# Nanobody design against RecX

The target is the regulatory protein RecX from Ligilactobacillus agilis, possibly a single domain of it.

Target sequence: MQGDARKGAIEEYAARQSAYARQEERVKTIKGLVKLNFTKEQIIDFLTQNLNLSQQEADNAYNQAMATA

Starting nanobody, numbered sequentially along the chain: QVQLQESGGGLVQAGGSLRLSCTVSGRISSNALIGWFRQAAGKGREFVAAMYWDSDKAYHTDSVKGRFTISKDSAKNTMYLQMNSLKPEDTAVYYCAHIARYRYGGRYKAYFNWGQGTQVTVSS

A model of the two together, with the target as the first chain:
């Protein structure tokens, strides 16, 4: 059990770092699609179909991107 | 349903140039967008540039503006990405995409058709 808990903490840290890096790239993509006049729904389609995000994760990624300058 | 075939990738030194080509087979509808995305190792797919197929309106992501230019040859059903002043951070698999946008059940939807990708490696 102790080895499993330590392994889980390492995996969670790695996942968090990967999510941060992926969100930075997503911001560039989301903003590009906005400039091409994609709607939020269409951008959500990109994120769910091609980046394997859940609907909720895609919504969060979009909102975070639109909050940045 | 369209099929996309990329070519032109390869190994190039920093500061060099490459031209990617994407040939589209099948019917390209009005309002279709065709563009380029890239995916570096361990990262997600990132927008690079796209243009409307039925106009000259194009957009490039900020990190490639002035260095990359998207263009098309409608007679050959081919899209190009001219990549100049290449940097090691441009290293990625480059994918051509055909993007269909439509309405379904009162909602605005998009479907992305991808090519197989072509590797671009920029050495320092």
């Amino acid at each position: 059990m102790q080895g499993d808990a330590r392994k889980g903490a390492i995996e969670e840290y790695a996942a968090r770092q990967s999510a941060y890096a992926r969100q930075e790239e997503r911001v560039k993509t989301i903003k590009g699609l906005v400039k091409l006049n994609f709607t939020k729904e269409q951008i959500i389609d990109f994120l769910t179909q091609n980046l394997n995000l859940s609907q909720q994760e895609a919504d969060n990624a979009y909102n975070q991107a639109m909050a940045t300058a | 349903q369209v099929q996309l075939q990329e070519s032109g990738g390869g190994l190039v030194q920093a500061g060099g140039s490459l031209r990617l080509s994407c040939t589209v087979s099948g019917r390209i509808s009005s309002n279709a967008l065709i563009g380029w995305f890239r995916q570096a190792a361990g990262k997600g797919r990132e927008f690079v540039a796209a243009m409307y197929w039925d106009s000259d309106k194009a957009y490039h992501t900020d990190s490639v503006k002035g260095r990359f230019t998207i263009s098309k040859d409608s007679a050959k059903n081919t899209m190009y990405l001219q990549m100049n002043s290449l940097k090691p951070e441009d290293t990625a698999v480059y994918y051509c995409a055909h993007i269909a946008r439509y309405r379904y059940g009162g909602r605005y939807k998009a479907y992305f058709n991808w090519g197989q990708g072509t590797q671009v490696t920029v050495s320092s």

All structures and changes in binding here come from computation, not experiment.

## 1. R101->V

The mutation is R101->V, in CDR3, and the predicted effect is a looser hold on the target. In the parent, R101 hydrogen-bonds to the backbone of target L36 and N37 and lies against target F38 and Q42. The mutant cannot be placed reliably on the target. Valine is short and has no side-chain donor, so it probably cannot replace these interactions.

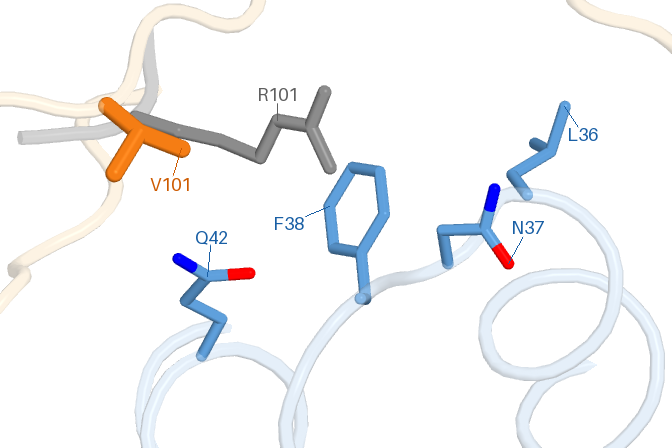
R101->V near target L36, N37, F38 and Q42, with the old side chain gray, the new one orange and target residues blue. Dashes in these pictures mark polar contacts in a single prediction; a bond that most other predictions lack is treated as absent in the text.

## 2. L33->Q, A50->I, R101->L

This mutant's predicted affinity decreases. In the parent, L33 in CDR1 touches target F38, and A50 in CDR2 only grazes target L36. Glutamine puts a polar group beside an aromatic ring, isoleucine adds bulk, and leucine cannot make R101's hydrogen bonds. No dependable binding mode emerges, and any of the three could be responsible.

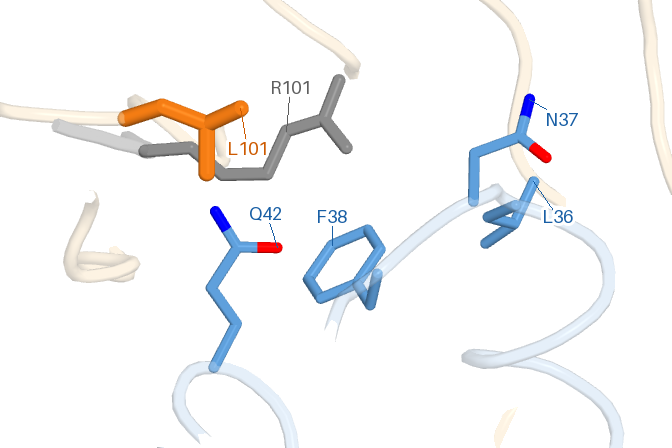
R101->L with target L36, N37, F38 and Q42.

## 3. Y108->D

Swap in Y108->D, in CDR3, and the nanobody is predicted to be a stronger binder. Like tyrosine, aspartate contacts target T39 and Q42 and hydrogen-bonds through its backbone to target E41. It also adds a hydrogen bond to T39, which plausibly outweighs the cost of placing a negative charge near E41. This mutant becomes the parent.

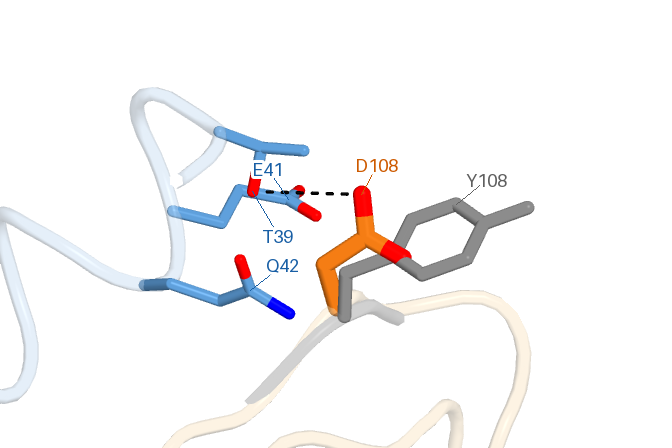
Y108->D with target T39, E41 and Q42.

## 4. R101->Y, R107->M, F112->E

These three CDR3 mutations give a much looser predicted hold. In the parent, R107 forms a salt bridge with target D45 and hydrogen-bonds to the backbone of target E41, while F112 rests against target F38 and F46. The mutant has no reliable placement. It loses two arginines and brings an acid to an aromatic patch, all plausible costs that cannot be separated here.

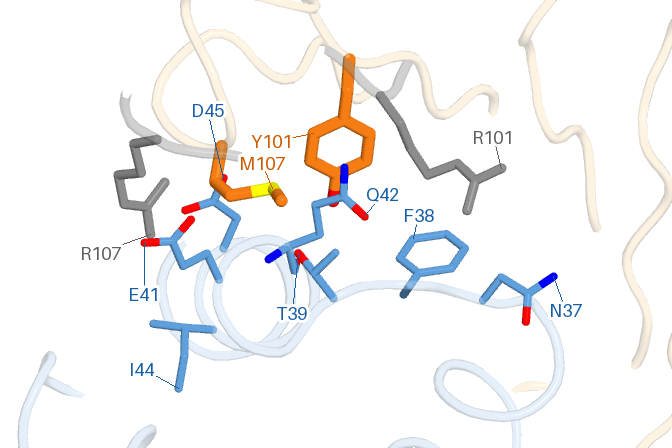
R101->Y and R107->M, overlaid on the parent's pose, with target N37, F38, T39, E41, Q42, I44 and D45.

## 5. R107->F, D108->A, K109->Y

Computed affinity falls sharply for this CDR3 mutant. Phenylalanine cannot form R107's salt bridge with target D45, and alanine cannot form D108's hydrogen bond to target T39. K109 holds target Q42 through its own backbone, which tyrosine could in principle also do. The modelled complex is too uncertain to show which change matters.

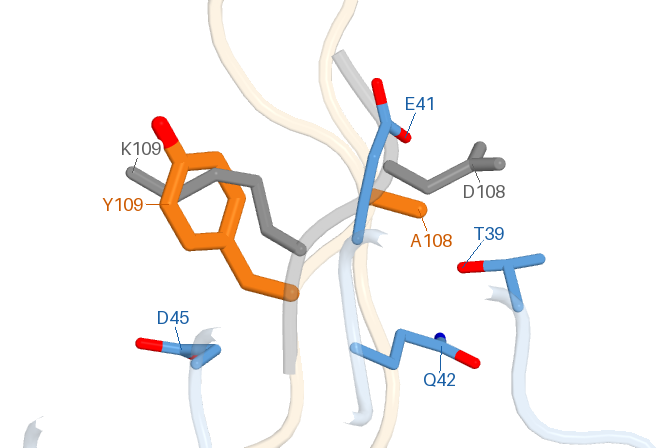
D108->A and K109->Y with target T39, E41, Q42 and D45.

## 6. Y59->A, D108->P, F112->P

With these mutations, the nanobody is expected to be a weaker binder. A59 in CDR2 still touches target K35 and L36 but no longer reaches G32. P108 has neither a carboxylate nor a backbone NH, and the hydrogen bonds to target T39 and E41 disappear. P112 keeps target F46 and trades F38 for N50.

Binder R101 and K109 also lose hydrogen bonds, to target L36 and Q42 respectively. The prolines may distort CDR3, and gains elsewhere, including a salt bridge from binder E46 to target K28, do not make up the difference.

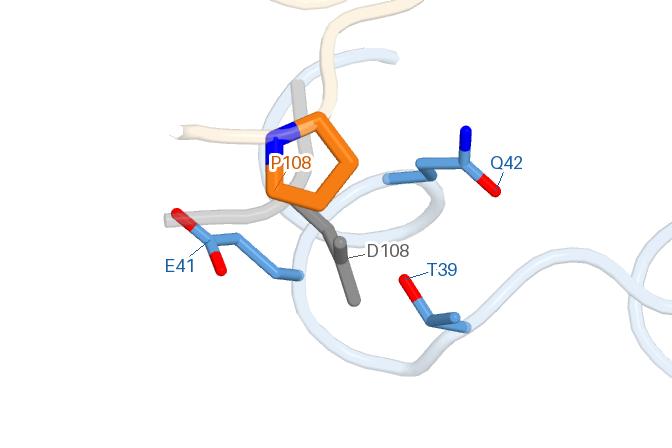
D108->P with target T39, E41 and Q42.

## 7. A50->I, I99->L, D108->S

The modelled hold is far looser. In the parent, A50 sits against target L36, I99 in CDR3 against target F38, and D108 bonds to target T39. The mutant finds no convincing position. Isoleucine may crowd L36, leucine alters the shape presented to F38, and serine is shorter than aspartate and uncharged, but none is tested alone.

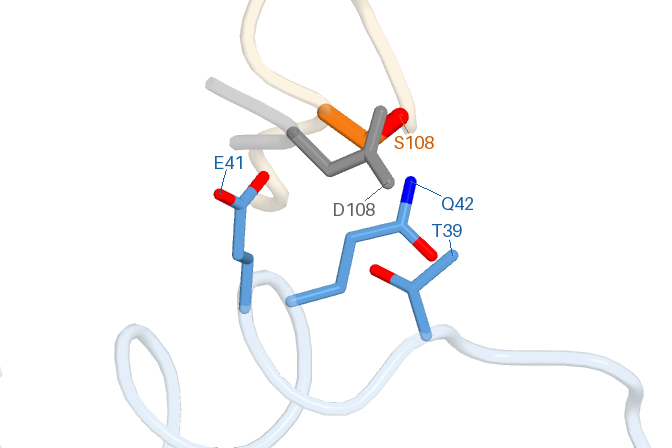
D108->S with target T39, E41 and Q42.

## 8. L33->I, Y59->T, K109->I

Predicted affinity is roughly maintained. I33 keeps target F38 but loses L36, and T59 keeps target K35 and L36 but loses G32. I109 makes the same backbone hydrogen bond to target Q42 as lysine. These positions appear tolerant, although opposing effects could cancel. The parent stays unchanged.

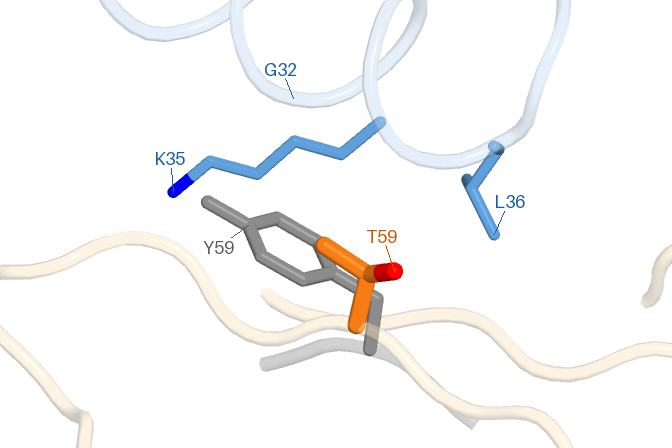
Y59->T with target G32, K35 and L36.

## 9. R101->Q, A110->T

Make these two CDR3 mutations and the result is a weaker binder in the prediction. Q101 still lies against target F38 and Q42 and hydrogen-bonds to Q42, but it lacks arginine's bonds to the backbone of target L36 and N37. T110 keeps alanine's backbone bond to target D45, loses the one to Q49, and gains contact with F38 and a bond to the Q42 backbone. The new interactions apparently do not replace the old.

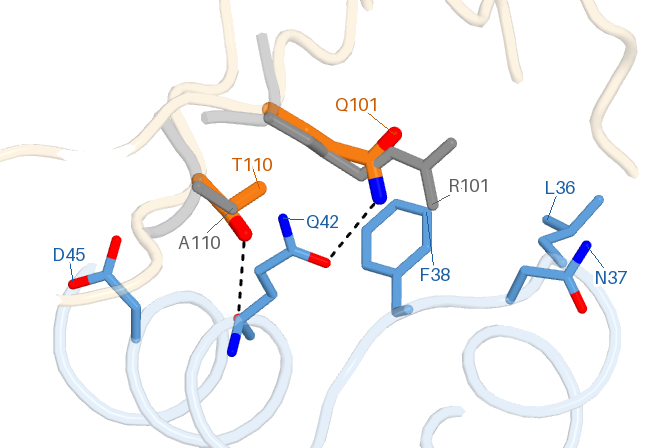
A110->T and R101->Q with target L36, N37, F38, Q42 and D45.

## 10. I99->N, Y102->H

This CDR3 pair is predicted to loosen the hold greatly, and the mutant's position on the target is unresolved. In the parent, I99 gives target F38 a nonpolar partner, while Y102 only brushes target Q42. A polar amide beside F38 is the likelier cost, though the histidine may contribute.

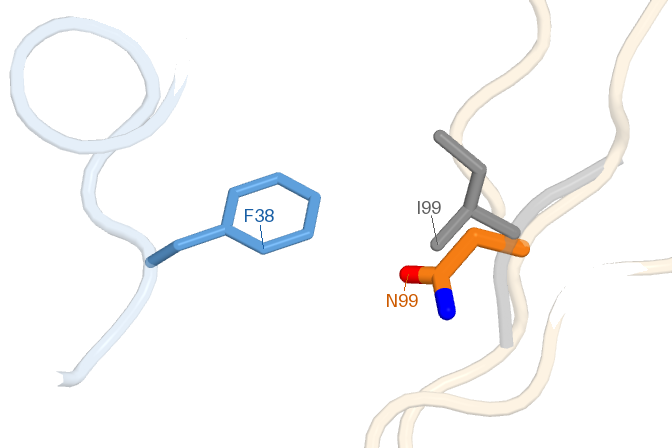
I99->N, overlaid on the parent's pose, with target F38.

## 11. K109->I, F112->T

The mutant's computed affinity increases. I109 preserves the backbone bond to target Q42. T112 gives up phenylalanine's contact with target F38, stays against F46 and adds a hydrogen bond to N50. Threonine's methyl and hydroxyl may suit a site where aromatic and polar residues meet.

Elsewhere, binder E46 gains a salt bridge with target K28 and binder K57 bonds to the backbone of target K35, while R101 loses its bond to target L36. Both mutations carry forward in the new parent.

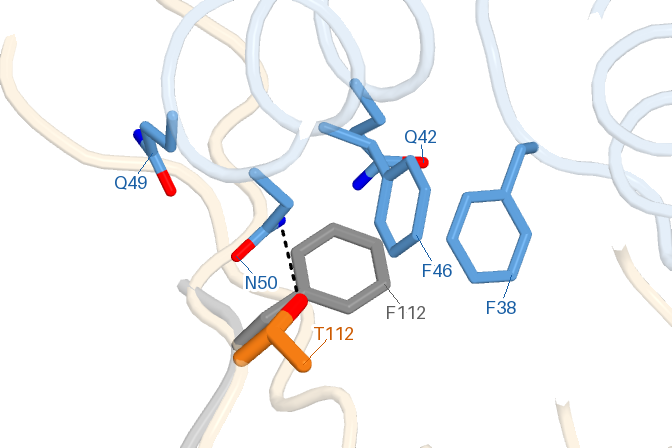
F112->T with target F38, Q42, F46, Q49 and N50.

## 12. L33->I, Y52->H, Y59->T

Swap in these three and the modelled nanobody binds more strongly. Each keeps its predecessor's contacts: I33 with target L36 and F38, T59 with target G32, K35 and L36, and H52 in CDR2 with target L36, including a hydrogen bond to its backbone. Small shifts elsewhere go both ways, so the contacts do not explain the gain.

I33 and T59 also appear in mutant 8, but the backgrounds differ, so H52 cannot take sole credit. This mutant becomes the parent.

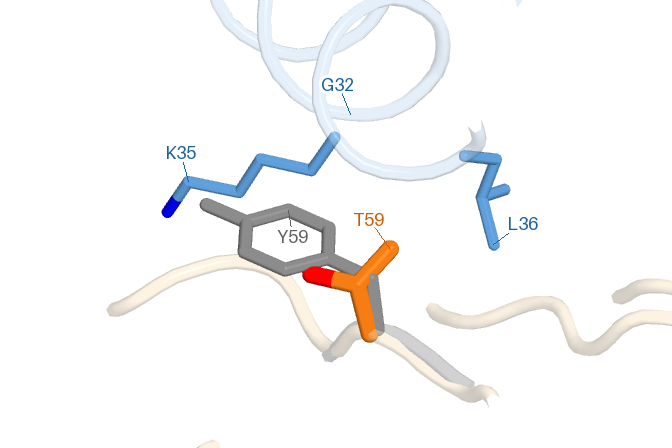
Y59->T with target G32, K35 and L36.

## 13. T112->F

Restoring phenylalanine at 112 makes the predicted hold much looser. F112 still touches target F46 but cannot make threonine's hydrogen bond to target N50. Binder E46 also loses its salt bridge with target K28, while R107 gains contact with target E41, suggesting that the larger ring shifts the whole nanobody. This single mutation shows that the prediction favors threonine over phenylalanine in this background.

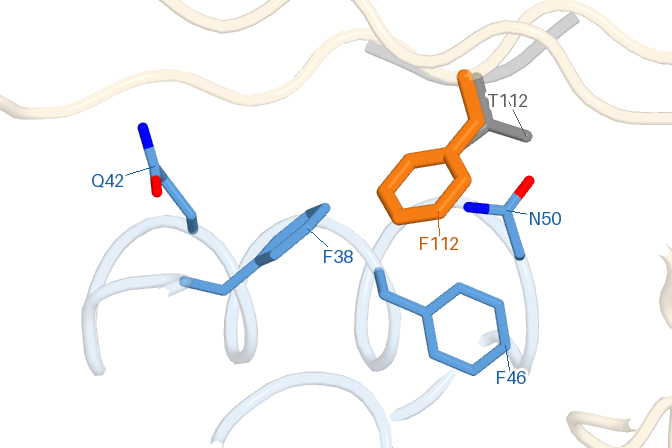
T112->F with target F38, Q42, F46 and N50.

## 14. R107->I

Predicted affinity drops steeply with R107->I. Arginine forms a salt bridge with target D45, whereas isoleucine makes only glancing contact with target E41. With no other mutation present, the likely explanation is that this acidic stretch of helix favors a long, positively charged partner.

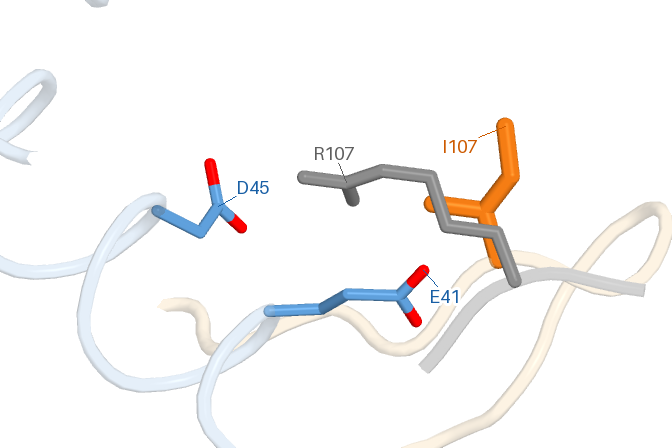
R107->I with target E41 and D45.

## 15. R101->G

With R101->G, the nanobody is computed to be a far weaker binder. The hydrogen bond to the target N37 backbone and the contact with target F38 vanish, leaving a faint touch on Q42. Binder D108 also loses target T39, and new contacts from I109 and A110 do not compensate. Arginine may therefore both grip the target and help position the rest of CDR3.

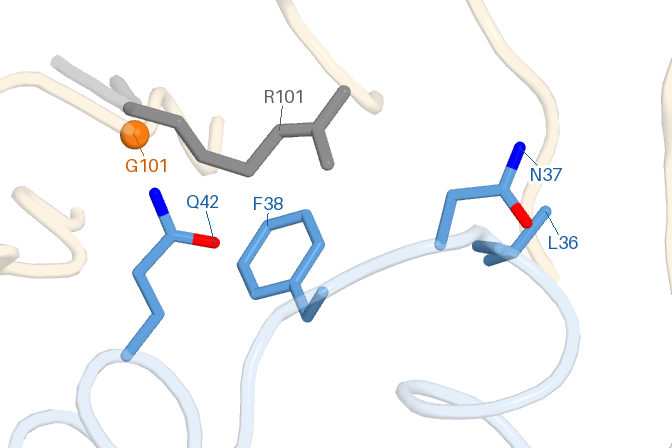
R101->G with target L36, N37, F38 and Q42.

## 16. H52->R, D108->Y

The expected hold is much looser. R52 loses histidine's hydrogen bond to the target L36 backbone and only skims L36 and N37, and framework residue F47 of the binder loses L36 too. Y108 still lies against target T39 and Q42 but lacks the hydrogen bond to T39. That agrees with mutant 3, although both mutations may contribute.

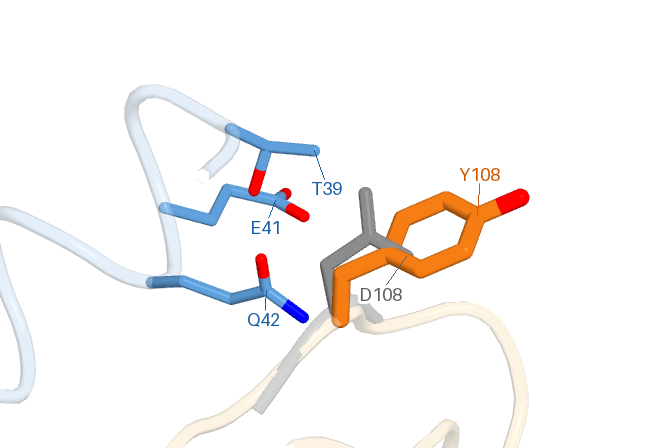
D108->Y with target T39, E41 and Q42.

## 17. I34->L, Y102->R, Y104->D

Modelled affinity decreases for this mutant. Positions 34 in CDR1 and 104 in CDR3 have no persistent contact with the target before or after, and either residue at 102 only grazes target Q42. The contacts offer no explanation, though an indirect effect on loop shape is possible.

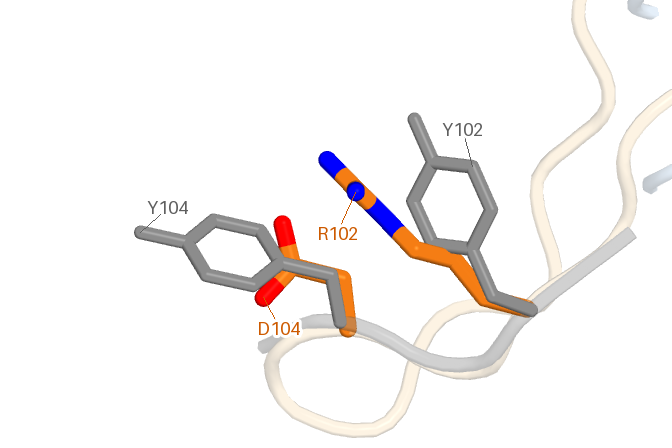
Y102->R and Y104->D, with no target residue near enough to draw.

## 18. R107->M, D108->Y

Introduce this pair and the predicted result is a much weaker binder. M107 loses the salt bridge with target D45 and makes no lasting contact in its place. Y108 touches target T39, E41 and Q42 without aspartate's hydrogen bonds, and I109 loses its backbone bond to target Q42. Nonpolar contact seems a poor substitute for this polar network, consistent with mutants 3 and 14.

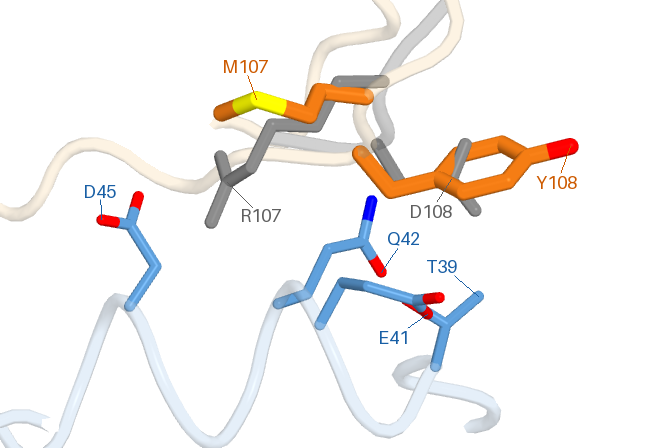
D108->Y and R107->M with target T39, E41, Q42 and D45.

## Final design and what the predictions favor

The best design is mutant 12, which carries L33->I, Y52->H, Y59->T, Y108->D, K109->I and F112->T. Its interface is modelled with confidence, and it is predicted to bind far better than the starting nanobody.

Final sequence: QVQLQESGGGLVQAGGSLRLSCTVSGRISSNAIIGWFRQAAGKGREFVAAMHWDSDKATHTDSVKGRFTISKDSAKNTMYLQMNSLKPEDTAVYYCAHIARYRYGGRDIAYTNWGQGTQVTVSS

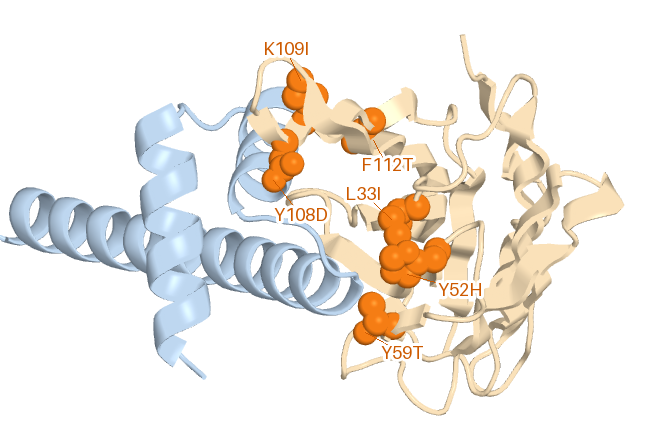
The final complex, with the target pale blue, the binder pale orange and side chains that differ from the start shown as orange spheres.

The predictions favor specific polar interactions from CDR3, and single mutations support four of them. Position 101 wants arginine, reaching the target N37 backbone across F38 and Q42. Position 107 wants a positive charge for target D45. Aspartate at 108 bonds to target T39, and threonine at 112 touches target F46 while bonding to N50. Position 109 binds through its backbone and appears to accept lysine or isoleucine.

Around these, the models favor nonpolar cover for target L36, F38 and F46, supplied by binder I33 and I99 and by framework F37, F47 and W114. Binder H52 and T59 fit beside target L36, and binder E46 pairs with target K28. Evidence here is weaker, since these positions change only in combination or not at all.

The predictions argue against replacing either R101 or R107 and against restoring aromatic rings at 108 or 112. Less certainly, they also disfavor prolines at 108 and 112, extra bulk at 50, arginine at 52, and polar residues at 33 or 99 facing target F38.